Exploring a minibinder against a Herbaspirillum acyltransferase

The target is an RTX toxin-activating lysine-acyltransferase from Herbaspirillum, or possibly one domain of it: MADFGDVLALAQRSKVQAHYPLAILRARIFPSLWTHQYLILRKQGKAVAFINWAWLSEELSERYRHSQCYIAPEQWNSGHCLWFMEMLGSEYLGELLLGLRKIIPRDTLAHWHEIKEIGAHSGRVRTASFGPFPKSTE

The starting design is a 94-residue minibinder: MKLKKLVKVEKKDDEDISEFVEKLIKIIEELEGKGVIYVPKKFTFEELKEISERLAEKDPDIPTFNVLDEEKPEGKIWVLLNDDELIKKLFDIN

Here is the predicted structure of the unmutated complex.
Amino acid sequence: MADFGDVLALAQRSKVQAHYPLAILRARIFPSLWTHQYLILRKQGKAVAFINWAWLSEELSERYRHSQCYIAPEQWNSGHCLWFMEMLGSEYLGELLLGLRKIIPRDTLAHWHEIKEIGAHSGRVRTASFGPFPKSTE
Amino acid sequence: MKLKKLVKVEKKDDEDISEFVEKLIKIIEELEGKGVIYVPKKFTFEELKEISERLAEKDPDIPTFNVLDEEKPEGKIWVLLNDDELIKKLFDIN
Repeated sequence: MADFGDVLALAQRSKVQAHYPLAILRARIFPSLWTHQYLILRKQGKAVAFINWAWLSEELSERYRHSQCYIAPEQWNSGHCLWFMEMLGSEYLGELLLGLRKIIPRDTLAHWHEIKEIGAHSGRVRTASFGPFPKSTE
Repeated sequence: MKLKKLVKVEKKDDEDISEFVEKLIKIIEELEGKGVIYVPKKFTFEELKEISERLAEKDPDIPTFNVLDEEKPEGKIWVLLNDDELIKKLFDIN
């Protein structure tokens, strides 16, 4: 599928993902392309933004939260815990969110590991939901 | 093309939550229900709940995206207004 090439080209322009070894980039991009758990934003036929996600079991979600452990391709749709895995073209975050709101059920908590480039402590987990405001006790 | 209706809305220190929500609602009306609103100010969870509840009184389907702090009961809110034409144009979503 042309999407593979377009996403790889976009990743090479990314400040963070351009530095990933190919094996890591494959592990974090390719499973979503097979499960169709991604969005690509295109302008003038060119991919300019990308986001993908995994639906993890509760057990795997807790492991991934603490370690960013490897997630095998067959595990990317293993449960109900939503994790955003990679985002490319962050200047288009608003557009990506508009697309995601059409796909992700309301009141679903989503998680991701926040990555900072300069002087940052990586690995902080962020949480968000498509609203209304989530009822965490439910 | 970038989203032309991406709007940053500040909450002033001298506005209470009710005044701020009234401002949000006015901006939503000016946008004719299309676009994305980003609010850079952090709110407490109680404030986020109030903002969300008041927005839902206007339109219970107004989607928000609430980014939550894991260490403090605080977070930020985005308002994601429906823009089916833009979504169809930019994404392959049914």

The site includes a target strand and loop running from Arg124 to Phe133, a helix carrying Leu97, Leu98 and Arg101, and another strand around Leu41. The binder's third strand pairs with the target backbone from Thr127 to Gly131, while its fourth strand and third helix lie against the target helix.

Every structure and binding outcome here comes from computational prediction, not measurement. Each variant is compared with the parent sequence, meaning the best design so far.

Q: Does L86Y tend to improve or spoil binding?

A: It is predicted to improve it greatly. In the binder's third helix, Leu86 only grazes target Leu98, whereas tyrosine rests against it. The larger ring plausibly covers this hydrophobic patch better, although binder Leu3 loses its contact there and binder Leu90 loses a backbone hydrogen bond to target Arg42. L86Y joins the parent sequence.

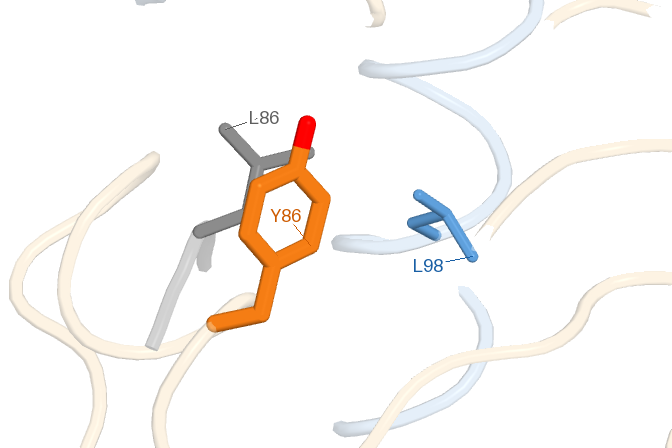
L86Y beside target Leu98, with the old side chain in gray, the new one in orange and the target in blue. Only one of the repeated predictions is pictured each time, with dashes for its possible hydrogen bonds; the description keeps to bonds found in a majority of the models.

Q: If I introduce D61E, what happens to binding?

A: Predicted binding stays about the same. Asp61, in a binder loop, forms a salt bridge with target Arg106, while the longer glutamate only brushes Arg106 and Arg101. That bridge seems dispensable, and the parent sequence is unchanged.

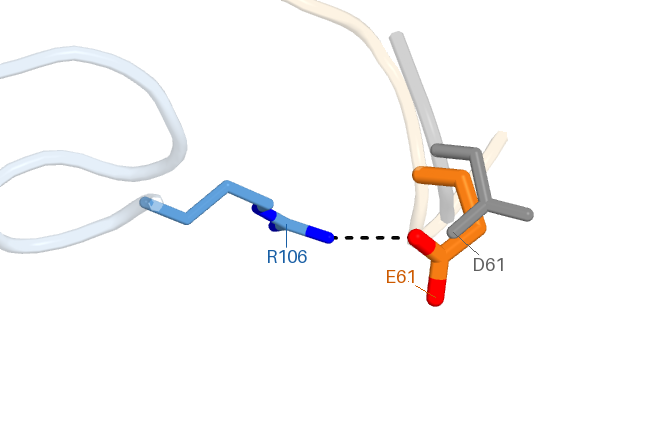
D61E beside target Arg106.

Q: Would you expect L68T to help this binder engage the target?

A: No, it is predicted to hinder engagement. This binder loop position keeps its backbone pairing with target Thr127, and threonine adds a hydrogen bond there, but leucine's contact with target Phe133 disappears. Binder Lys42 and Lys72 also end up near target arginines. Lost hydrophobic cover and charge repulsion may outweigh the new bond, so Leu68 stays.

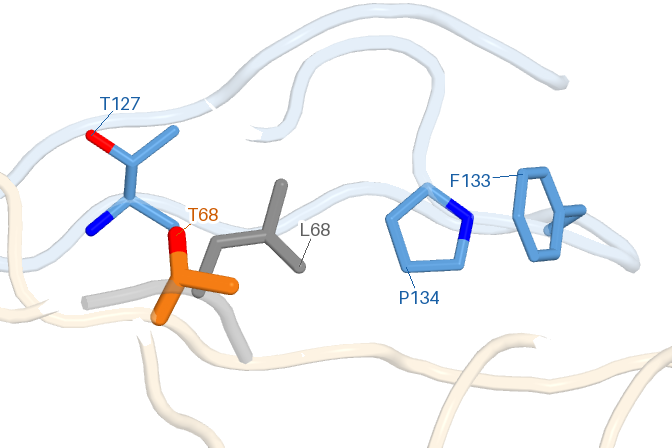
L68T with target Thr127, Phe133 and Pro134.

Q: Could you tell me whether F65G improves or spoils binding?

A: It spoils predicted binding badly and is dropped. From the binder's third strand, Phe65 nestles against target Leu97, Ala128, Ser129 and Phe130. Glycine keeps only a faint contact with Ser129, and binder Leu80 loses Phe130 too. Removing the ring probably leaves a cavity and loosens the strand.

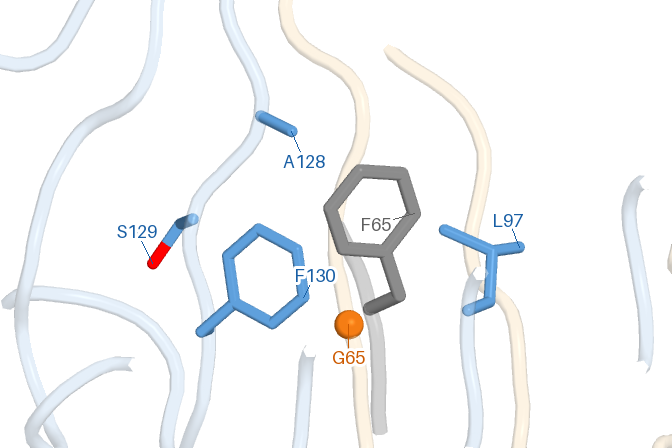
F65G with target Leu97, Ala128, Ser129 and Phe130.

Q: What happens to binding with L80W?

A: Predicted binding falls sharply, so leucine stays. Leu80, in the binder's fourth strand, fits against target Leu97, Arg101 and Phe130. Tryptophan may be too bulky for that space, but the variant cannot be placed reliably on the target, so its contacts are unknown.

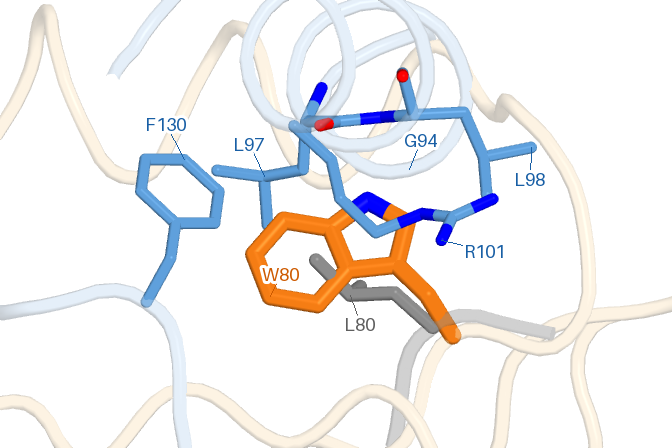
L80W laid onto the parent sequence's pose, with target Gly94, Leu97, Leu98, Arg101 and Phe130.

Q: Should L48Y help the binder engage?

A: No, it is expected to hinder engagement severely and is discarded. Leucine and tyrosine both reach target Phe133 from the binder's second helix, while binder Phe65 loses contact with target Ser129. A ring may fit poorly here, though the contacts do not explain so large a drop.

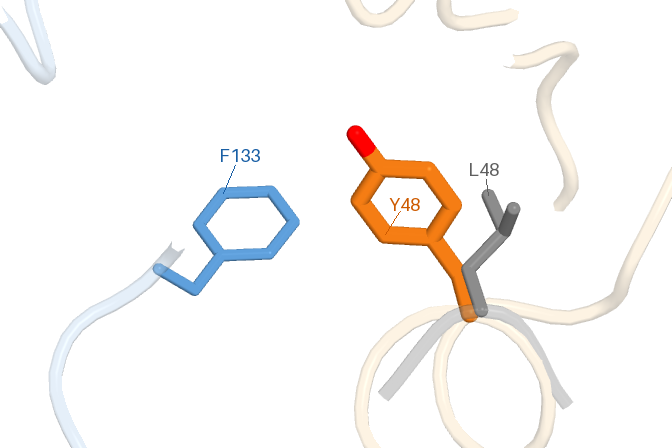
L48Y beside target Phe133.

Q: Is L81W likely to improve binding or spoil it?

A: The prediction is that it spoils it. Either residue in this binder loop only skims target Leu98. Elsewhere, binder Asn82 loses its hydrogen bond to target Arg101, and binder Asn66 leaves target Phe133, suggesting an indirect cost of the added bulk. Leu81 stays.

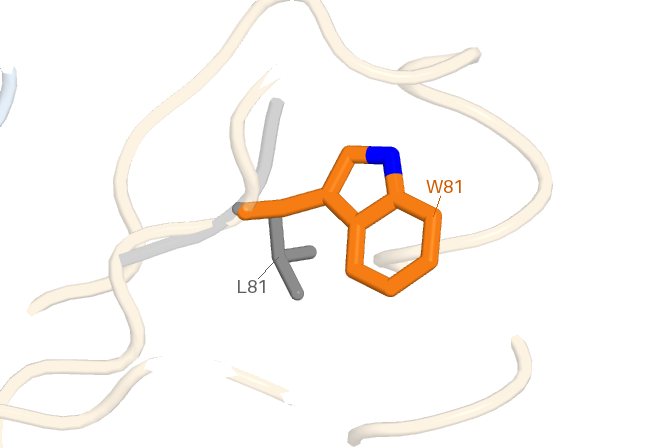
L81W, with no target residue near enough to be drawn.

Q: Suppose I introduce L80V. How does binding respond?

A: Computed binding decreases greatly, and the mutation is dropped. Valine keeps the binder leucine's target partners, adding Leu98 and a backbone hydrogen bond to Arg101. However, binder Asn82 loses its bond to Arg101, and binder Lys72 approaches the like-charged target Arg124. These shifts hardly explain the size of the loss, but together with L80W, the result suggests that leucine's particular shape matters.

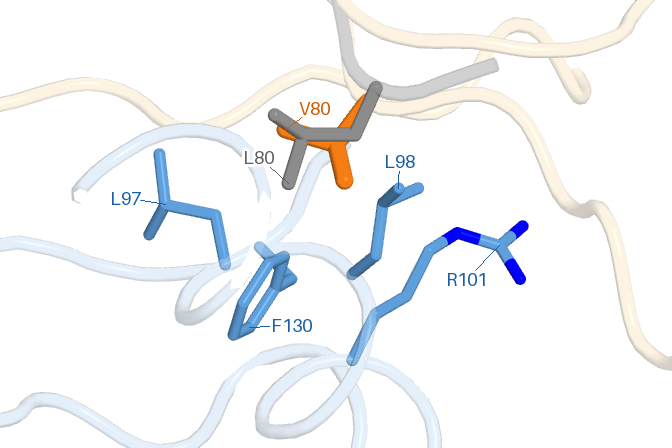
L80V with target Leu97, Leu98, Arg101 and Phe130.

Q: Would you expect P63M to help engagement?

A: Yes, it is predicted to help. In the binder's third strand, Pro63 touches only target Arg101, while methionine also reaches Arg106 and Phe130. Its flexible, nonpolar chain probably suits the aromatic ring and the arginines' hydrocarbon stems. Nearby, binder Pro60 and Asp61 gain backbone hydrogen bonds in this arginine patch, although Asp61 gives up its salt bridge. P63M joins the parent sequence.

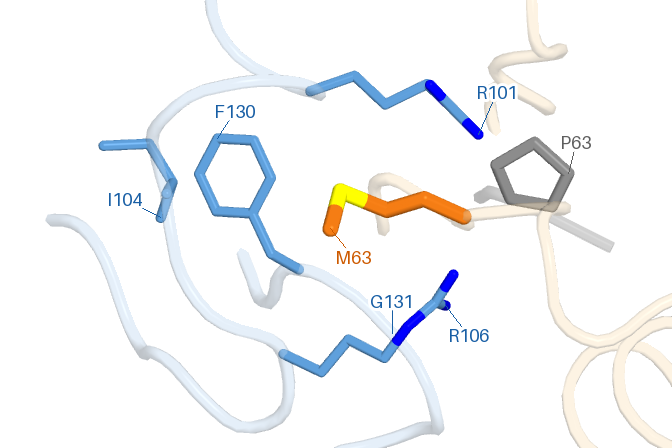
P63M with target Arg101, Ile104, Arg106, Phe130 and Gly131.

Q: Does F45I tend to improve or spoil binding?

A: It seems to do neither in the prediction. Phe45, in the binder's second helix, sits at the fringe of target Phe133 and Thr137. Isoleucine makes fuller contact with Phe133, as does binder Leu68, without evident benefit. The parent sequence keeps Phe45.

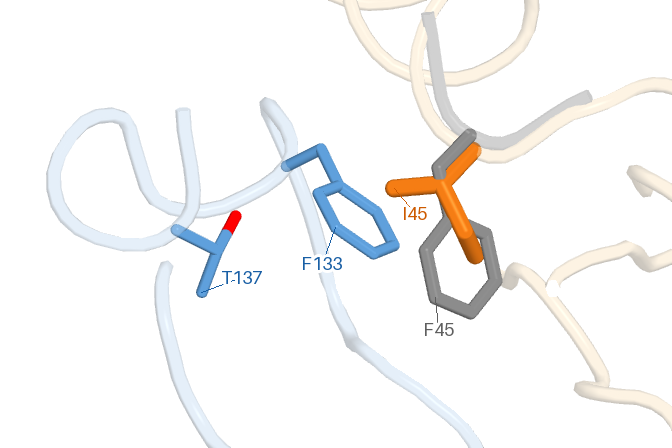
F45I with target Phe133 and Thr137.

Q: What happens if I introduce L3F/L48V/L80I/D84N together?

A: Predicted binding decreases, and none is kept. In the binder's opening loop, Phe3 loses leucine's contact with target Glu95. Binder Val48 settles against target Phe133, and binder Ile80 adds target Leu98. In the binder's third helix, Asn84 trades aspartate's salt bridges with target Arg101 and Lys102 for a hydrogen bond to Lys102. Lost charge pairing or the sensitivity of position 80 could be responsible, but the effects cannot be separated.

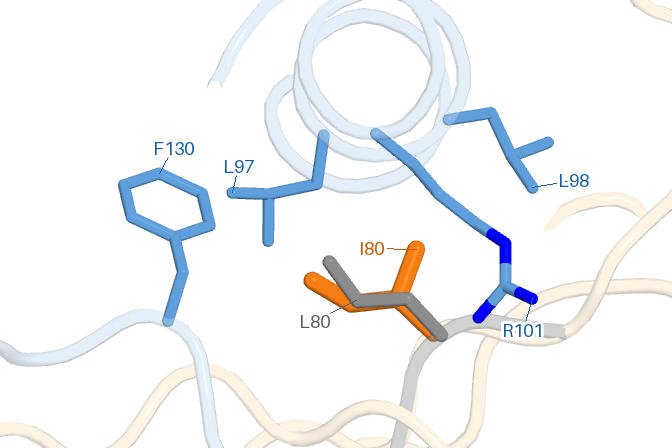
L80I with target Leu97, Leu98, Arg101 and Phe130.

Q: Would E70D help the binder engage its target?

A: No, modelled engagement seems unaffected, so Glu70 stays. This binder loop residue lies against target Arg124 and Arg126, near the negative Glu114. The shorter aspartate keeps the salt bridge to Arg124 but sheds both the packing and the like-charge encounter, changes that may offset each other.

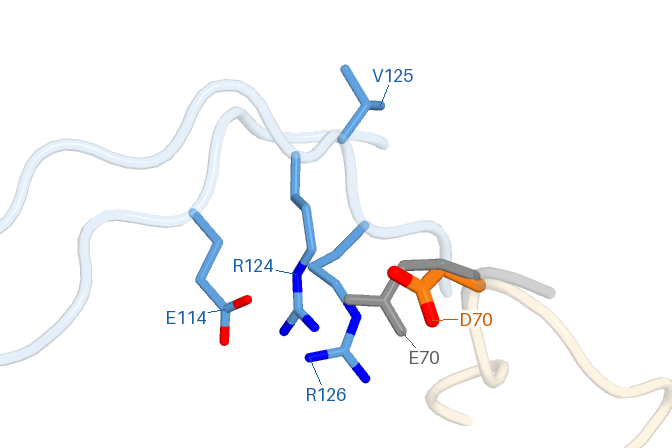
E70D with target Glu114, Arg124, Val125 and Arg126.

Q: Can you tell me whether F91V improves or spoils binding?

A: It is predicted to do neither. Phe91, in the binder's tail, spans target Leu39, Ile40, Leu41, Glu95, Leu96 and Gly99, while valine reaches only Leu41. New backbone pairing between binder Asp92 and target Ile40 may compensate, along with contact between binder Ile87 and target Glu95. Phe91 is retained.

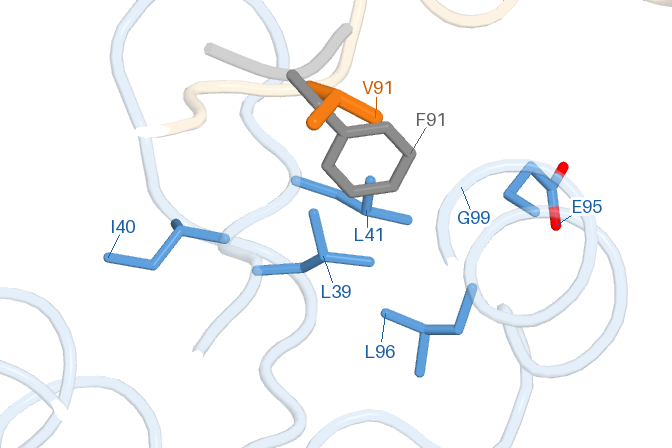
F91V with target Leu39, Ile40, Leu41, Glu95, Leu96 and Gly99.

Q: If I introduce E70K, what happens to binding?

A: Computed binding stays put, as does the parent sequence. Lysine gives up the binder's salt bridge to target Arg124 and merely brushes Val125. Since both shortening and charge reversal are tolerated, position 70 probably contributes little overall.

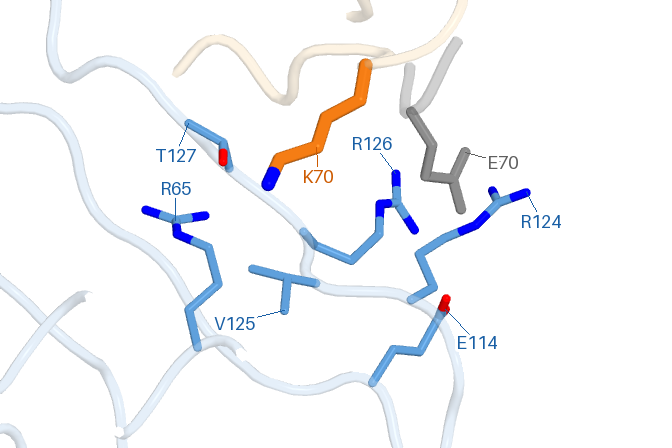
E70K with nearby target residues, including Glu114, Arg124, Val125 and Arg126.

Q: Would you expect A56L/V67P/L68M/L90Y to help engagement?

A: Yes, the combination is predicted to help, and all four mutations enter the parent sequence. In the binder's second helix, Leu56 reaches target Pro132, where alanine had no lasting contact. In its third strand, Pro67 loses valine's contact with target Trp112 and only skims Thr127 and Ala128.

Binder Met68 keeps the backbone pairing with target Thr127 and extends across Ser129 and Phe133, though a hydrogen bond to Arg126 goes. In the binder's third helix, Tyr90 keeps target Leu41, exchanges Glu95 for Lys43 and pairs with the Arg42 backbone. Broader packing may explain the gain, but no single mutation can take the credit.

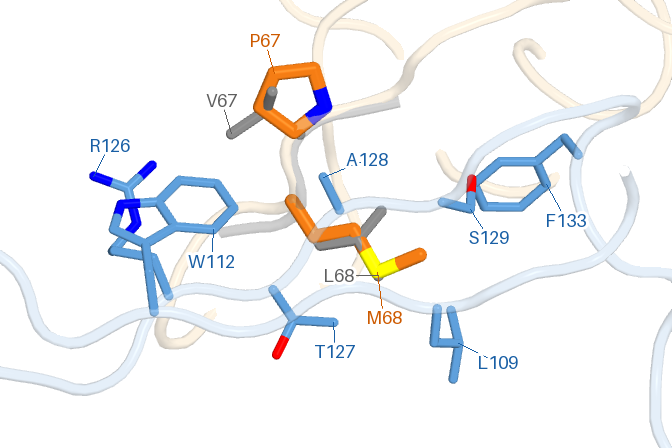
V67P/L68M with nearby target residues, including Trp112, Thr127, Ala128, Ser129 and Phe133.

Q: Does L48F tend to improve binding or spoil it?

A: It tends to spoil predicted binding, so Leu48 stays. Phenylalanine still meets target Phe133, but neighbouring binder Ser52 loses both its packing and its hydrogen bond to that residue. As with tyrosine, an aromatic ring may crowd this face of the helix.

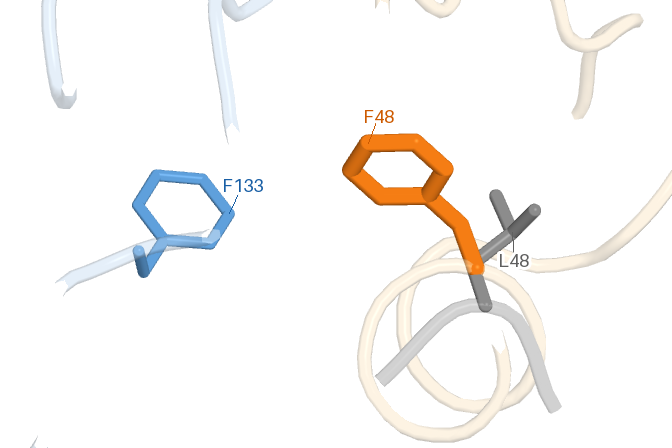
L48F beside target Phe133.

Q: What happens to binding with K76E?

A: Predicted binding is essentially unchanged. Neither residue in this binder loop makes lasting contact with the target, which probably explains why reversing the charge matters little. The mutation is not carried forward.

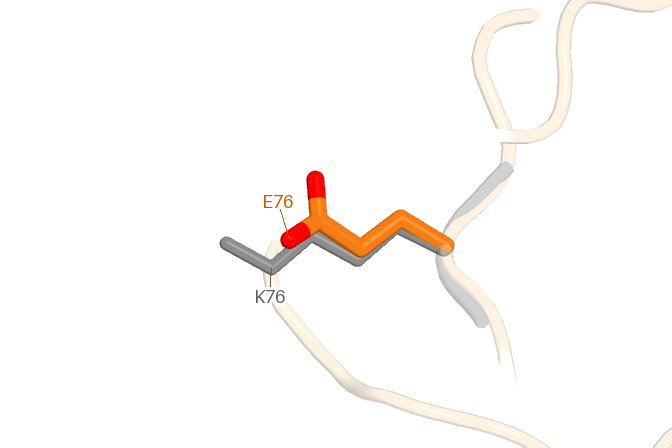
K76E, with no target residue close enough to be drawn.

The best design overall carries A56L/P63M/V67P/L68M/L86Y/L90Y, has a confidently modelled interface and is predicted to bind far better than the start: MKLKKLVKVEKKDDEDISEFVEKLIKIIEELEGKGVIYVPKKFTFEELKEISERLLEKDPDIMTFNPMDEEKPEGKIWVLLNDDEYIKKYFDIN

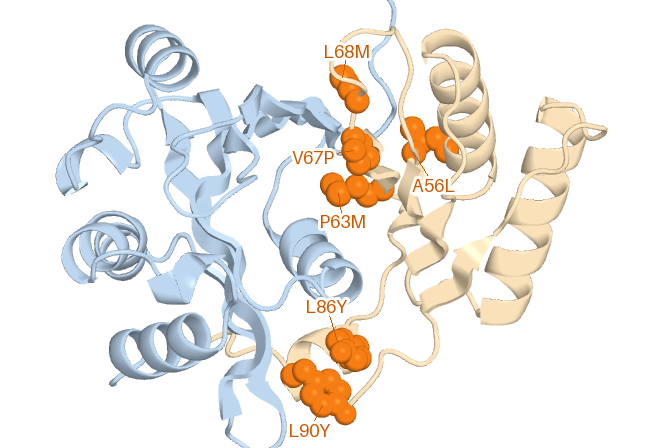
The final complex, with the target in pale blue, the binder in pale orange and side chains that differ from the start as orange spheres.

The predictions favor a binder that pairs its backbone with target Thr127, Ser129 and Gly131 and surrounds that pairing with well-fitted hydrophobic side chains. Binder Phe65 and Leu80 appear to carry the core around target Leu97, with an aromatic ring preferred at 65 and leucine's shape at 80. Methionine is favored at binder position 63, against target Arg101, Arg106 and Phe130, and tyrosine at 86, beside the target helix. Binder Leu56, Pro67, Met68 and Tyr90 are supported only as a set.

The charged residues tried at binder positions 61, 70 and 76 make little predicted difference, and positions 45 and 91 tolerate smaller hydrophobic residues. The predictions argue against glycine at 65, tryptophan or valine at 80, aromatic rings at 48, tryptophan at 81 and the short, polar threonine at 68.